The target was leptin from a fish of the bichir family, Polypteridae, and the binder was a nanobody.

Target sequence: MKYSVNPLCFCSWVLLSVCHSIPVLDDKVKNDAKLLVQTTIIRIQKHTSELKVSPNIIISGLDVIPASPPLDGLRSVDETLDIFHLILSKLPMNNVDQILADLFNIQVIIKALARSINCELPEPRNTSNLQNFLQNNSMFHITIGNVALDRLQKYLHKLFINFHELGKC

Starting design: EVQLVESGGGLVQPGGSLRLSCAASDYISSFTSTGWYRQAPGKGREFVAAIHRDGRTSYADSVKGRFTISRDNSKNTVYLQMNSLRAEDTAVYYCAALRQGYGPRMYWGQGTQVTVSS

Folding the sequences together gives this model.
């Protein structure tokens, strides 16, 4: 494997140029992250099929839930996952704890990738509009949750396909 | 077919309390959520509070700490206890119930007037 499974390579750079620090990110770590993303997609799909609720949605303001968020760098991925984590954590939904844990674990990997390239991830953006929407529409939590999970699943699929190309901030 | 009937509105002084009731013609447990909205003159209808089937509650920021929603499934009734009332709480209060089935369906009561004035 070209990618070292050994996270540490202790060499003086005077002696061995080939034995320098670990590449920006181990390909094994990237492959493990892709597996986690895929597992999360499957868990979301199972969650939505078990609900067997397909609401027709007449709720204004659903655009505060990202429909086609950007996937143009580590910063945009971290920010998008943070938004979905907030949505699912604020809705009074059942049985989403493992999905929330999956999102957190994916973000841990994204943050590690960002640190490896000195990418500063900004403070979370102002989410007051999103939180007001969720509070004001809490009676529709099943409908909003299903929309959020559908959009998250689509984003995670896009992330899975494009994960190994994530190299920039 | 579902009927929601509010009661308990009235005139009250600032700092006072009222308890609103909403009696449902169907089991309260058949709704995904039950709650209260209000509409002041010249304004749109705004969310106040909800209680969900699993017992979790949600409140608008403007009423947190002052209003408490509860329910009694044996009486098919949802309550809104309103404490520390202010002039800006003056509105018609509507009971609302949501049933999810093949699509969300919202049921509304006729409303009960709450007036907070000295």
């Amino acid at each position: 494997m070209k990618y070292s499974v050994n996270p540490l390579c202790f060499c003086s750079w005077v002696l061995l140029s080939v034995c320098h620090s670990i590449p920006v990110l181990d390909d094994k770590v990237k492959n493990d992250a892709k597996l986690l993303v895929q597992t999360t997609i499957i868990r979301i799909q199972k969650h939505t099929s078990e609900l067997k609720v397909s609401p027709n949605i007449i709720i204004s303001g659903l655009d505060v839930i990202p429909a086609s968020p950007p996937l143009d760098g580590l910063r945009s991925v971290d920010e998008t996952l943070d938004i979905f984590h907030l949505i699912l954590s604020k809705l009074p939904m059942n049985n989403v704890d493992q999905i929330l844990a999956d999102l957190f674990n994916i973000q841990v990997i994204i943050k590690a990738l960002a640190r490896s390239i000195n990418c500063e991830l900004p403070e979370p953006r102002n989410t007051s509009n999103l939180q007001n929407f969720l509070q004001n529409n809490s009676m529709f939590h099943i409908t909003i949750g299903n929309v959020a999970l559908d959009r998250l699943q689509k984003y995670l699929h896009k992330l899975f396909i494009n994960f190994h190309e994530l190299g920039k901030c | 077919e579902v009927q929601l009937v509010e009661s308990g509105g009235g005139l009250v002084q600032p700092g006072g309390s009222l308890r609103l009731s909403c009696a449902a013609s169907d089991y309260i447990s058949s709704f995904t959520s039950t709650g209260w909205y209000r509409q002041a003159p010249g304004k749109g209808r705004e969310f106040v509070a909800a209680i969900h089937r699993d017992g979790r509650t949600s409140y608008a920021d403007s009423v947190k700490g002052r209003f408490t929603i509860s329910r009694d499934n044996s009486k098919n009734t949802v309550y809104l206890q309103m404490n520390s009332l202010r002039a800006e709480d003056t509105a018609v209060y509507y009971c609302a119930a949501l049933r999810q089935g093949y699509g969300p369906r919202m049921y509304w009561g006729q409303g009960t007037q709450v007036t907070v004035s000295s």

Residues are numbered sequentially along each chain, without an antibody numbering scheme. All structures and outcomes here were computed, not measured.

The starting design sat around a leptin loop carrying Met139 and Phe140. The binder's Ser33, Tyr37, Ala96, Leu98 and Met106 gathered around Met139, while Thr32 and Gln100 lay against the neighboring helix at leptin's Ile142. The binder's His52 and Arg56, in CDR2, reached a second loop at Pro92, and its Phe47, Tyr59 and Asp61 met the helical Gln135.

## Step 1: Arg56 and Tyr59

The changes were Arg56→Pro and Tyr59→Phe in CDR2. Arg56 had rested on leptin's Pro92 and hydrogen-bonded to the Met93 backbone, while Tyr59's backbone bonded to Gln135. The variant was predicted to be a severely compromised binder and was dropped. It had no reliable pose. Proline cannot donate a hydrogen bond and may have distorted the loop, though neither change was isolated.

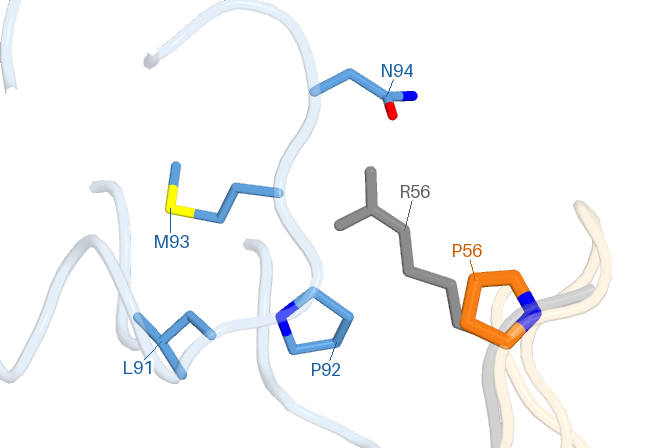
Arg56→Pro laid onto the earlier pose near leptin's Pro92 and Met93, with the old side chain gray, the new one orange and target residues blue. Dashes in these pictures mark polar contacts in a single prediction; the text goes by what most predictions agree on, which may be fewer bonds.

## Step 2: Ser33 and Arg56

Ser33→Thr was paired with Arg56→Ser. Ser33, in CDR1, had touched leptin's Met139 and bonded to its backbone, and Arg56 had reached Pro92 and Met93. In predicted binding, this was a long way backward from the best design so far, still the starting one. The complex was uncertain. Serine may be too short to replace arginine, or threonine may crowd Met139.

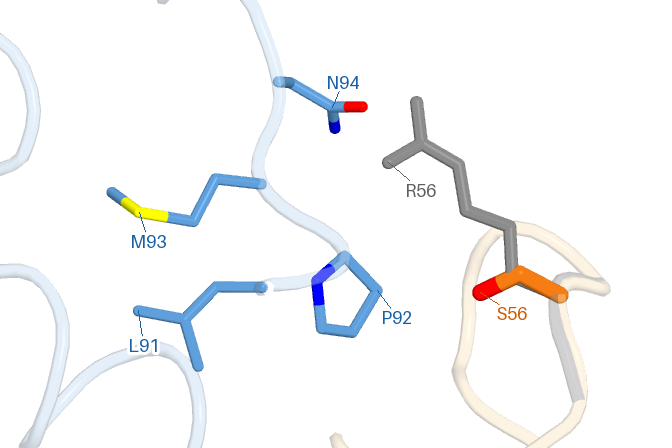
Arg56→Ser on the earlier pose, beside leptin's Leu91 through Asn94.

## Step 3: Tyr59 and Gly101

Tyr59→Phe came with Gly101→Gln. Tyr59 had bonded to leptin's Gln135 through its backbone, and Gly101, in CDR3, had no consistent partner. The variant was predicted to bind worse and was set aside. Its placement was unreliable, and the old contacts do not explain the loss, since phenylalanine keeps the same backbone.

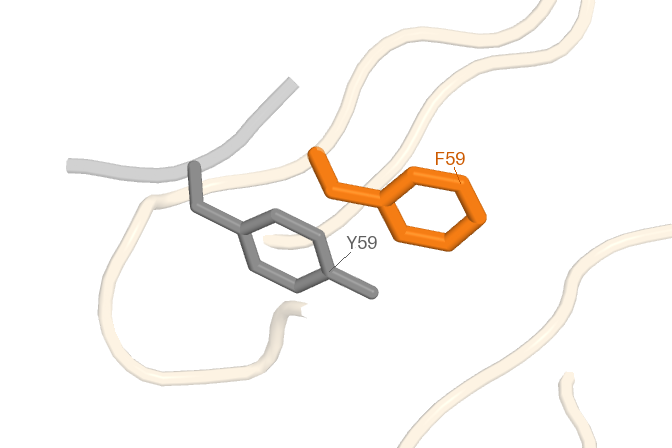
Tyr59→Phe, with no target residue close enough to draw.

## Step 4: Ala50 and Ser58

Ala50→Pro and Ser58→Lys altered CDR2. Both old residues had grazed leptin's Ser138, and Ala50 also brushed Met139. I read the prediction as a large loss for binding, and the pair was discarded. No trustworthy pose emerged. Proline may have disrupted the strand, or lysine may have been too long for the space.

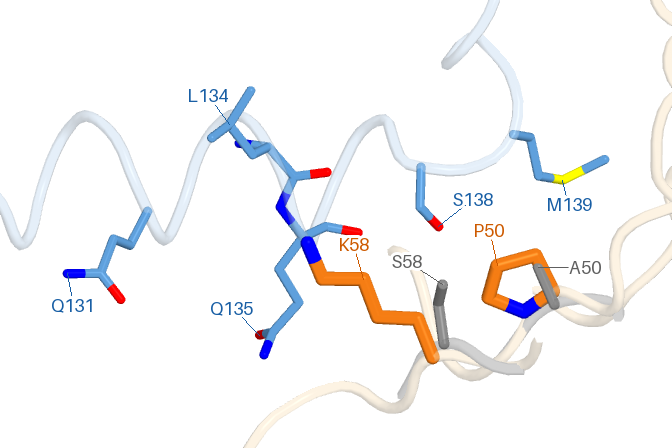
Ser58→Lys and Ala50→Pro on the earlier pose, near leptin's Gln135, Ser138 and Met139.

## Step 5: Asp54 and Ser58

Next came Asp54→Tyr and Ser58→Arg. Asp54 had lightly touched leptin's Pro92 and Asn94, and Ser58 had skimmed Ser138. The computed result was a steep loss in affinity, so neither was kept. The model could not place the binder with confidence. Both changes added considerable bulk, which this edge of CDR2 may not accommodate.

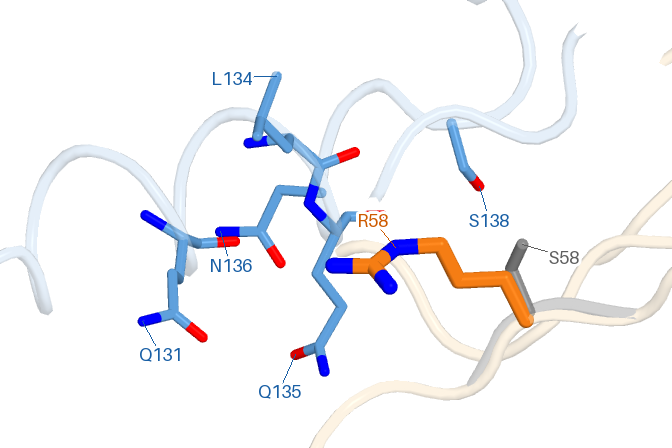
Ser58→Arg on the earlier pose, near leptin's Gln135, Asn136 and Ser138.

## Step 6: Gln100

Gln100→Phe was made alone. This CDR3 glutamine had leaned on leptin's Ile142 and hydrogen-bonded to Thr143. The change badly undermined the predicted interaction and was dropped. The pose became uncertain. A phenyl ring cannot make that hydrogen bond, which this version of CDR3 may have needed.

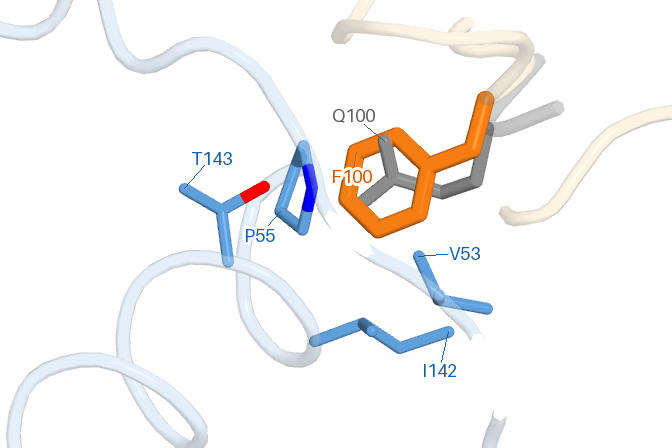
Gln100→Phe on the earlier pose, among leptin's Val53, Pro55, Ile142 and Thr143.

## Step 7: Ser33 and Gly103

Ser33→Gly accompanied Gly103→Lys. Ser33 had touched and bonded to leptin's Met139, whereas Gly103 had no regular contact. The variant behaved as a much poorer binder in the model, and the starting design stayed in place. With no dependable pose, the cause was unclear, though losing the serine hydroxyl was one candidate.

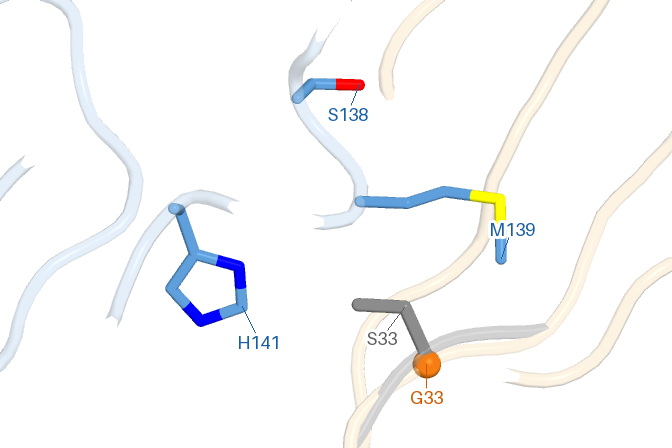
Ser33→Gly on the earlier pose, beside leptin's Ser138, Met139 and His141.

## Step 8: Leu98 and Tyr102

Leu98→Val and Tyr102→Gly both shortened CDR3 side chains. Leu98 had pressed against leptin's Met139 and Phe140, and Tyr102 had only brushed Ser54. In predicted binding, the pair was an improvement and became the best design so far. Val98 and Gly102 kept the same partners, so contacts do not explain the gain. Less bulk may have let the loop settle more easily.

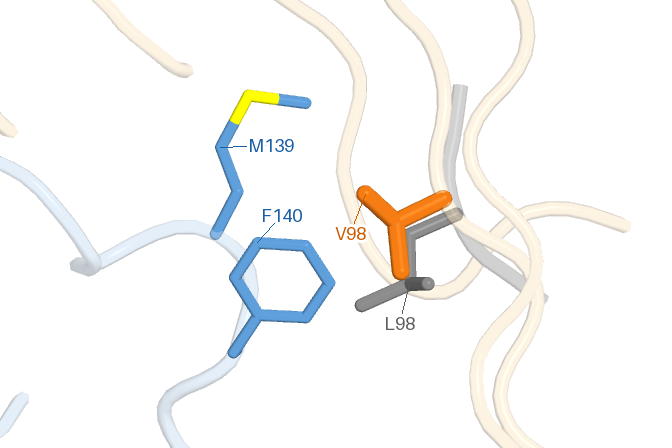
Leu98→Val against leptin's Met139 and Phe140.

## Step 9: Arg56 and Val98

The changes were Arg56→Tyr and Val98→Ile. Arg56 had lain on leptin's Pro92, bonding to Asn94 and the Met93 backbone, and Val98 had touched Met139 and Phe140. The variant was expected to bind far worse and was discarded. It lacked a convincing pose. A rigid ring may substitute poorly for a flexible, positively charged side chain, though isoleucine could also have contributed.

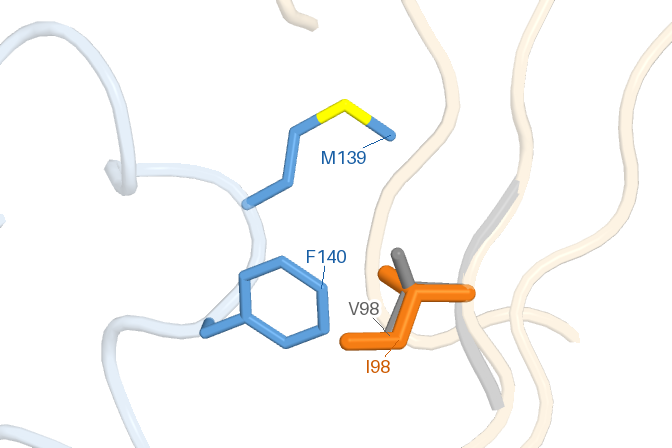
Val98→Ile on the earlier pose, beside leptin's Met139 and Phe140.

## Step 10: Pro104

Pro104→Glu replaced a CDR3 residue that had rested on leptin's Ile57 and Phe140. As I see it, the prediction was a gain for binding, and the change was carried forward. Glu104 touched leptin's Ile58, Phe140 and Thr143, and hydrogen-bonded to Thr143 and the Ile58 backbone. The binder's Gln100 also gained a bond to the Ile142 backbone. Glutamate probably helped by adding polar anchors while preserving contact with Phe140.

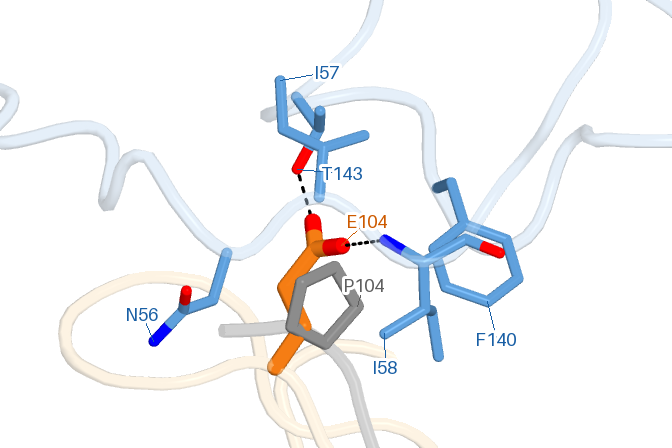
Pro104→Glu among leptin's Ile57, Ile58, Phe140 and Thr143.

## Step 11: Tyr59

Tyr59→Met altered a residue that now only skimmed leptin's Gln135. My read was no real difference in predicted affinity, and tyrosine stayed. Methionine made equally faint contact, suggesting that this side chain contributed little directly.

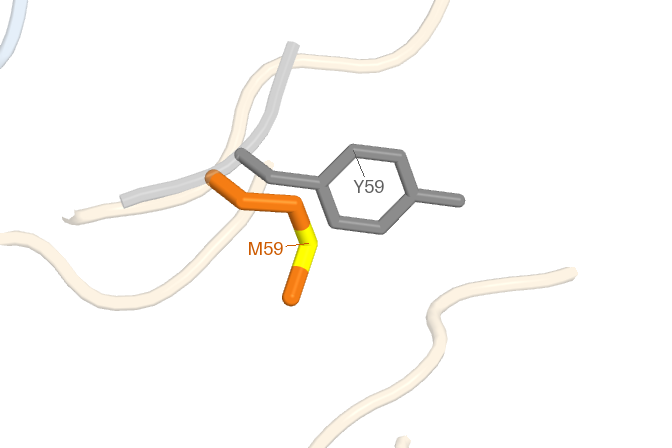
Tyr59→Met, with no target residue near enough to show.

## Step 12: Ala97 and Glu104

Ala97→Pro was combined with Glu104→Tyr. Ala97 had grazed leptin's Met139, while Glu104 had bonded to Ile58 and Thr143 and touched Phe140. The modeled interaction was greatly weakened, and both were dropped. No reliable pose remained. Tyrosine may have broken glutamate's bonds, or proline may have bent the base of CDR3.

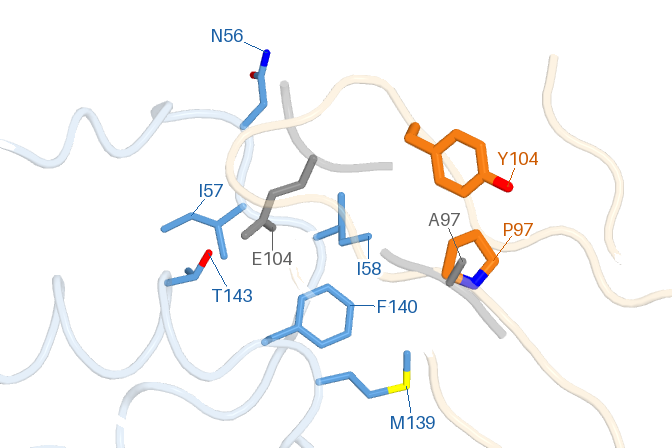
Glu104→Tyr and Ala97→Pro on the earlier pose, near leptin's Ile58, Met139, Phe140 and Thr143.

## Step 13: Thr32 and Ala96

Thr32→Arg and Ala96→Pro replaced residues lying against leptin's Ile142 and Met139, respectively. The variant was modeled as a heavily compromised binder and was not kept. Its position was uncertain. A long, charged side chain may suit Ile142 poorly, and proline could have disturbed the strand beneath Met139.

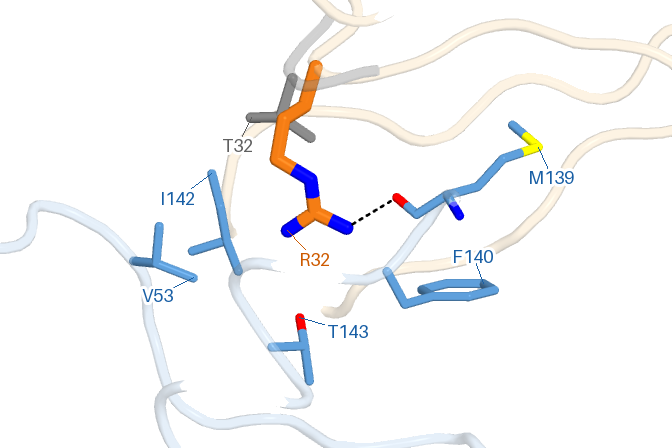
Thr32→Arg near leptin's Val53, Met139, Phe140, Ile142 and Thr143.

## Step 14: Asp54 and Ser58

Asp54→Asn came with Ser58→Thr. Asp54 had hydrogen-bonded to leptin's Asn94, and Ser58 had brushed Pro92 and Ser138. Predicted binding improved, making this the best design so far.

Asn54 kept the Asn94 bond and added one to the Pro92 backbone, plausibly because an amide can donate where a carboxylate cannot. Thr58, larger by a methyl, settled against Gln135 and Ser138. The binder's Arg56 traded the Met93 backbone for those of Ser89 and Leu91, Glu104 gained a bond to the Ile142 backbone, and Ser33 lost its bond to Met139. Either change could have driven the gain.

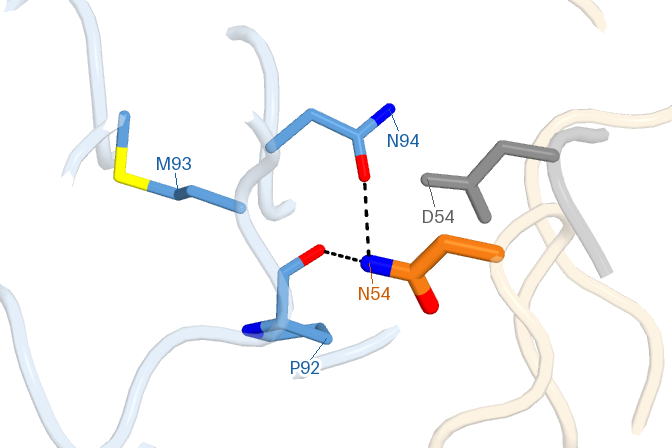
Asp54→Asn beside leptin's Pro92, Met93 and Asn94.

## Step 15: Arg56 and Gly103

Arg56→Lys was paired with Gly103→Val. Arg56 had covered leptin's Pro92 and bonded to the Ser89 and Leu91 backbones, while Gly103 had grazed Ser54 and Ile57. The variant was predicted to bind about as well and was not adopted. Lys56 stayed on Pro92 and bonded to the Met93 backbone, and Val103 skimmed Pro55 and Asn56. The binder's Ser33 regained its Met139 bond, but Glu104 lost Ile142. Lysine's length and charge probably let it stand in for arginine.

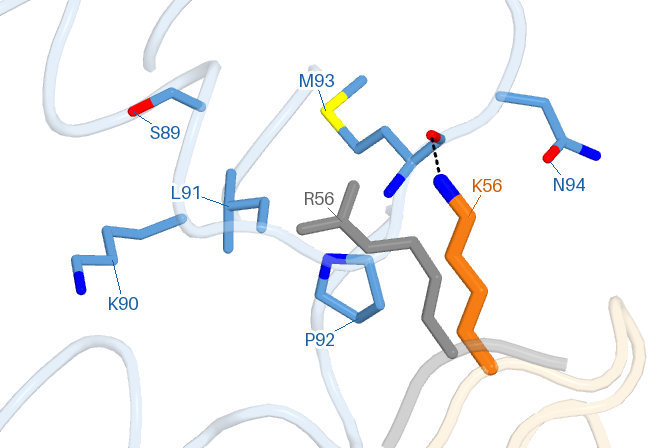
Arg56→Lys along leptin's Ser89 through Asn94.

## Step 16: Gln100 and Gly101

The changes were Gln100→Phe and Gly101→Asn. Gln100 by then only leaned on leptin's Ile142, and Gly101 had no steady partner. I read the prediction as a gain for binding, and both were kept.

Phe100 lay against leptin's Leu51, Val53 and Ile142, a hydrophobic patch suited to its ring, while Asn101 found no lasting contact. The binder's Gly102 and Glu104 gained backbone hydrogen bonds to leptin's Ser54 and Asn56, and Arg56 added one to the Lys90 backbone. Gln100→Phe alone had fared badly in step 6, so context mattered. Glutamine no longer had a Thr143 bond to lose, and Asn101 or the earlier changes may have repositioned the loop.

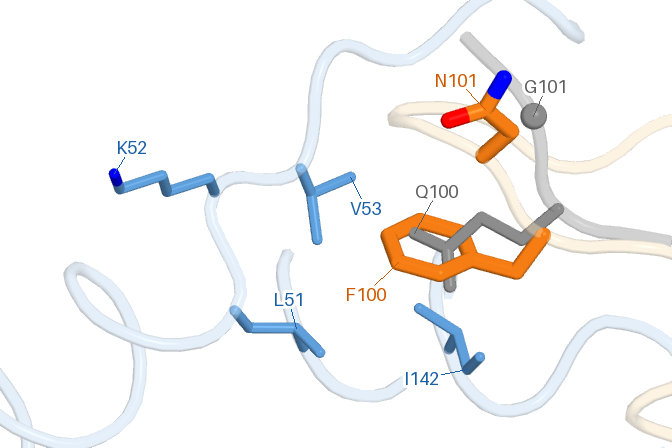
Gln100→Phe and Gly101→Asn near leptin's Leu51, Lys52, Val53 and Ile142.

## What this target wants

The best design overall came from step 16 and carried Asp54→Asn, Ser58→Thr, Leu98→Val, Gln100→Phe, Gly101→Asn, Tyr102→Gly and Pro104→Glu. It had a confidently modeled interface and was predicted to bind far better than the start.

Final design: EVQLVESGGGLVQPGGSLRLSCAASDYISSFTSTGWYRQAPGKGREFVAAIHRNGRTTYADSVKGRFTISRDNSKNTVYLQMNSLRAEDTAVYYCAAVRFNGGERMYWGQGTQVTVSS

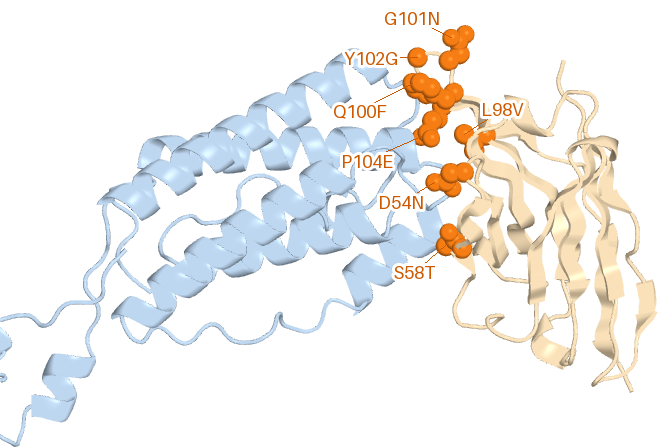
The whole final complex, with leptin pale blue, the binder pale orange and side chains that differ from the start as orange spheres.

The predictions favored a largely hydrophobic seat for leptin's Met139, formed by the binder's Tyr37, Ala50, Ala96, Val98 and Met106, with the last two also covering Phe140. Beside it, they favored glutamate at binder position 104 to hydrogen-bond around Thr143. Phenylalanine at 100 suited leptin's Leu51, Val53 and Ile142, but only in the remodeled CDR3, with Asn101 and Gly102 alongside.

In CDR2, the predictions favored arginine or lysine at 56 to reach the backbone around leptin's Pro92, with the compact, polar Asn54 and Thr58 on either side. The binder's His52, Phe47 and Asp61 kept their contacts around Pro92 and Gln135 but were never varied, and position 59 tolerated methionine.

The predictions argued against new prolines at 50, 56, 96 or 97, bulky residues at 32, 54 or 58, and replacing Ser33. Each was tried only alongside another change, so these are cautions about combinations more than verdicts on single residues.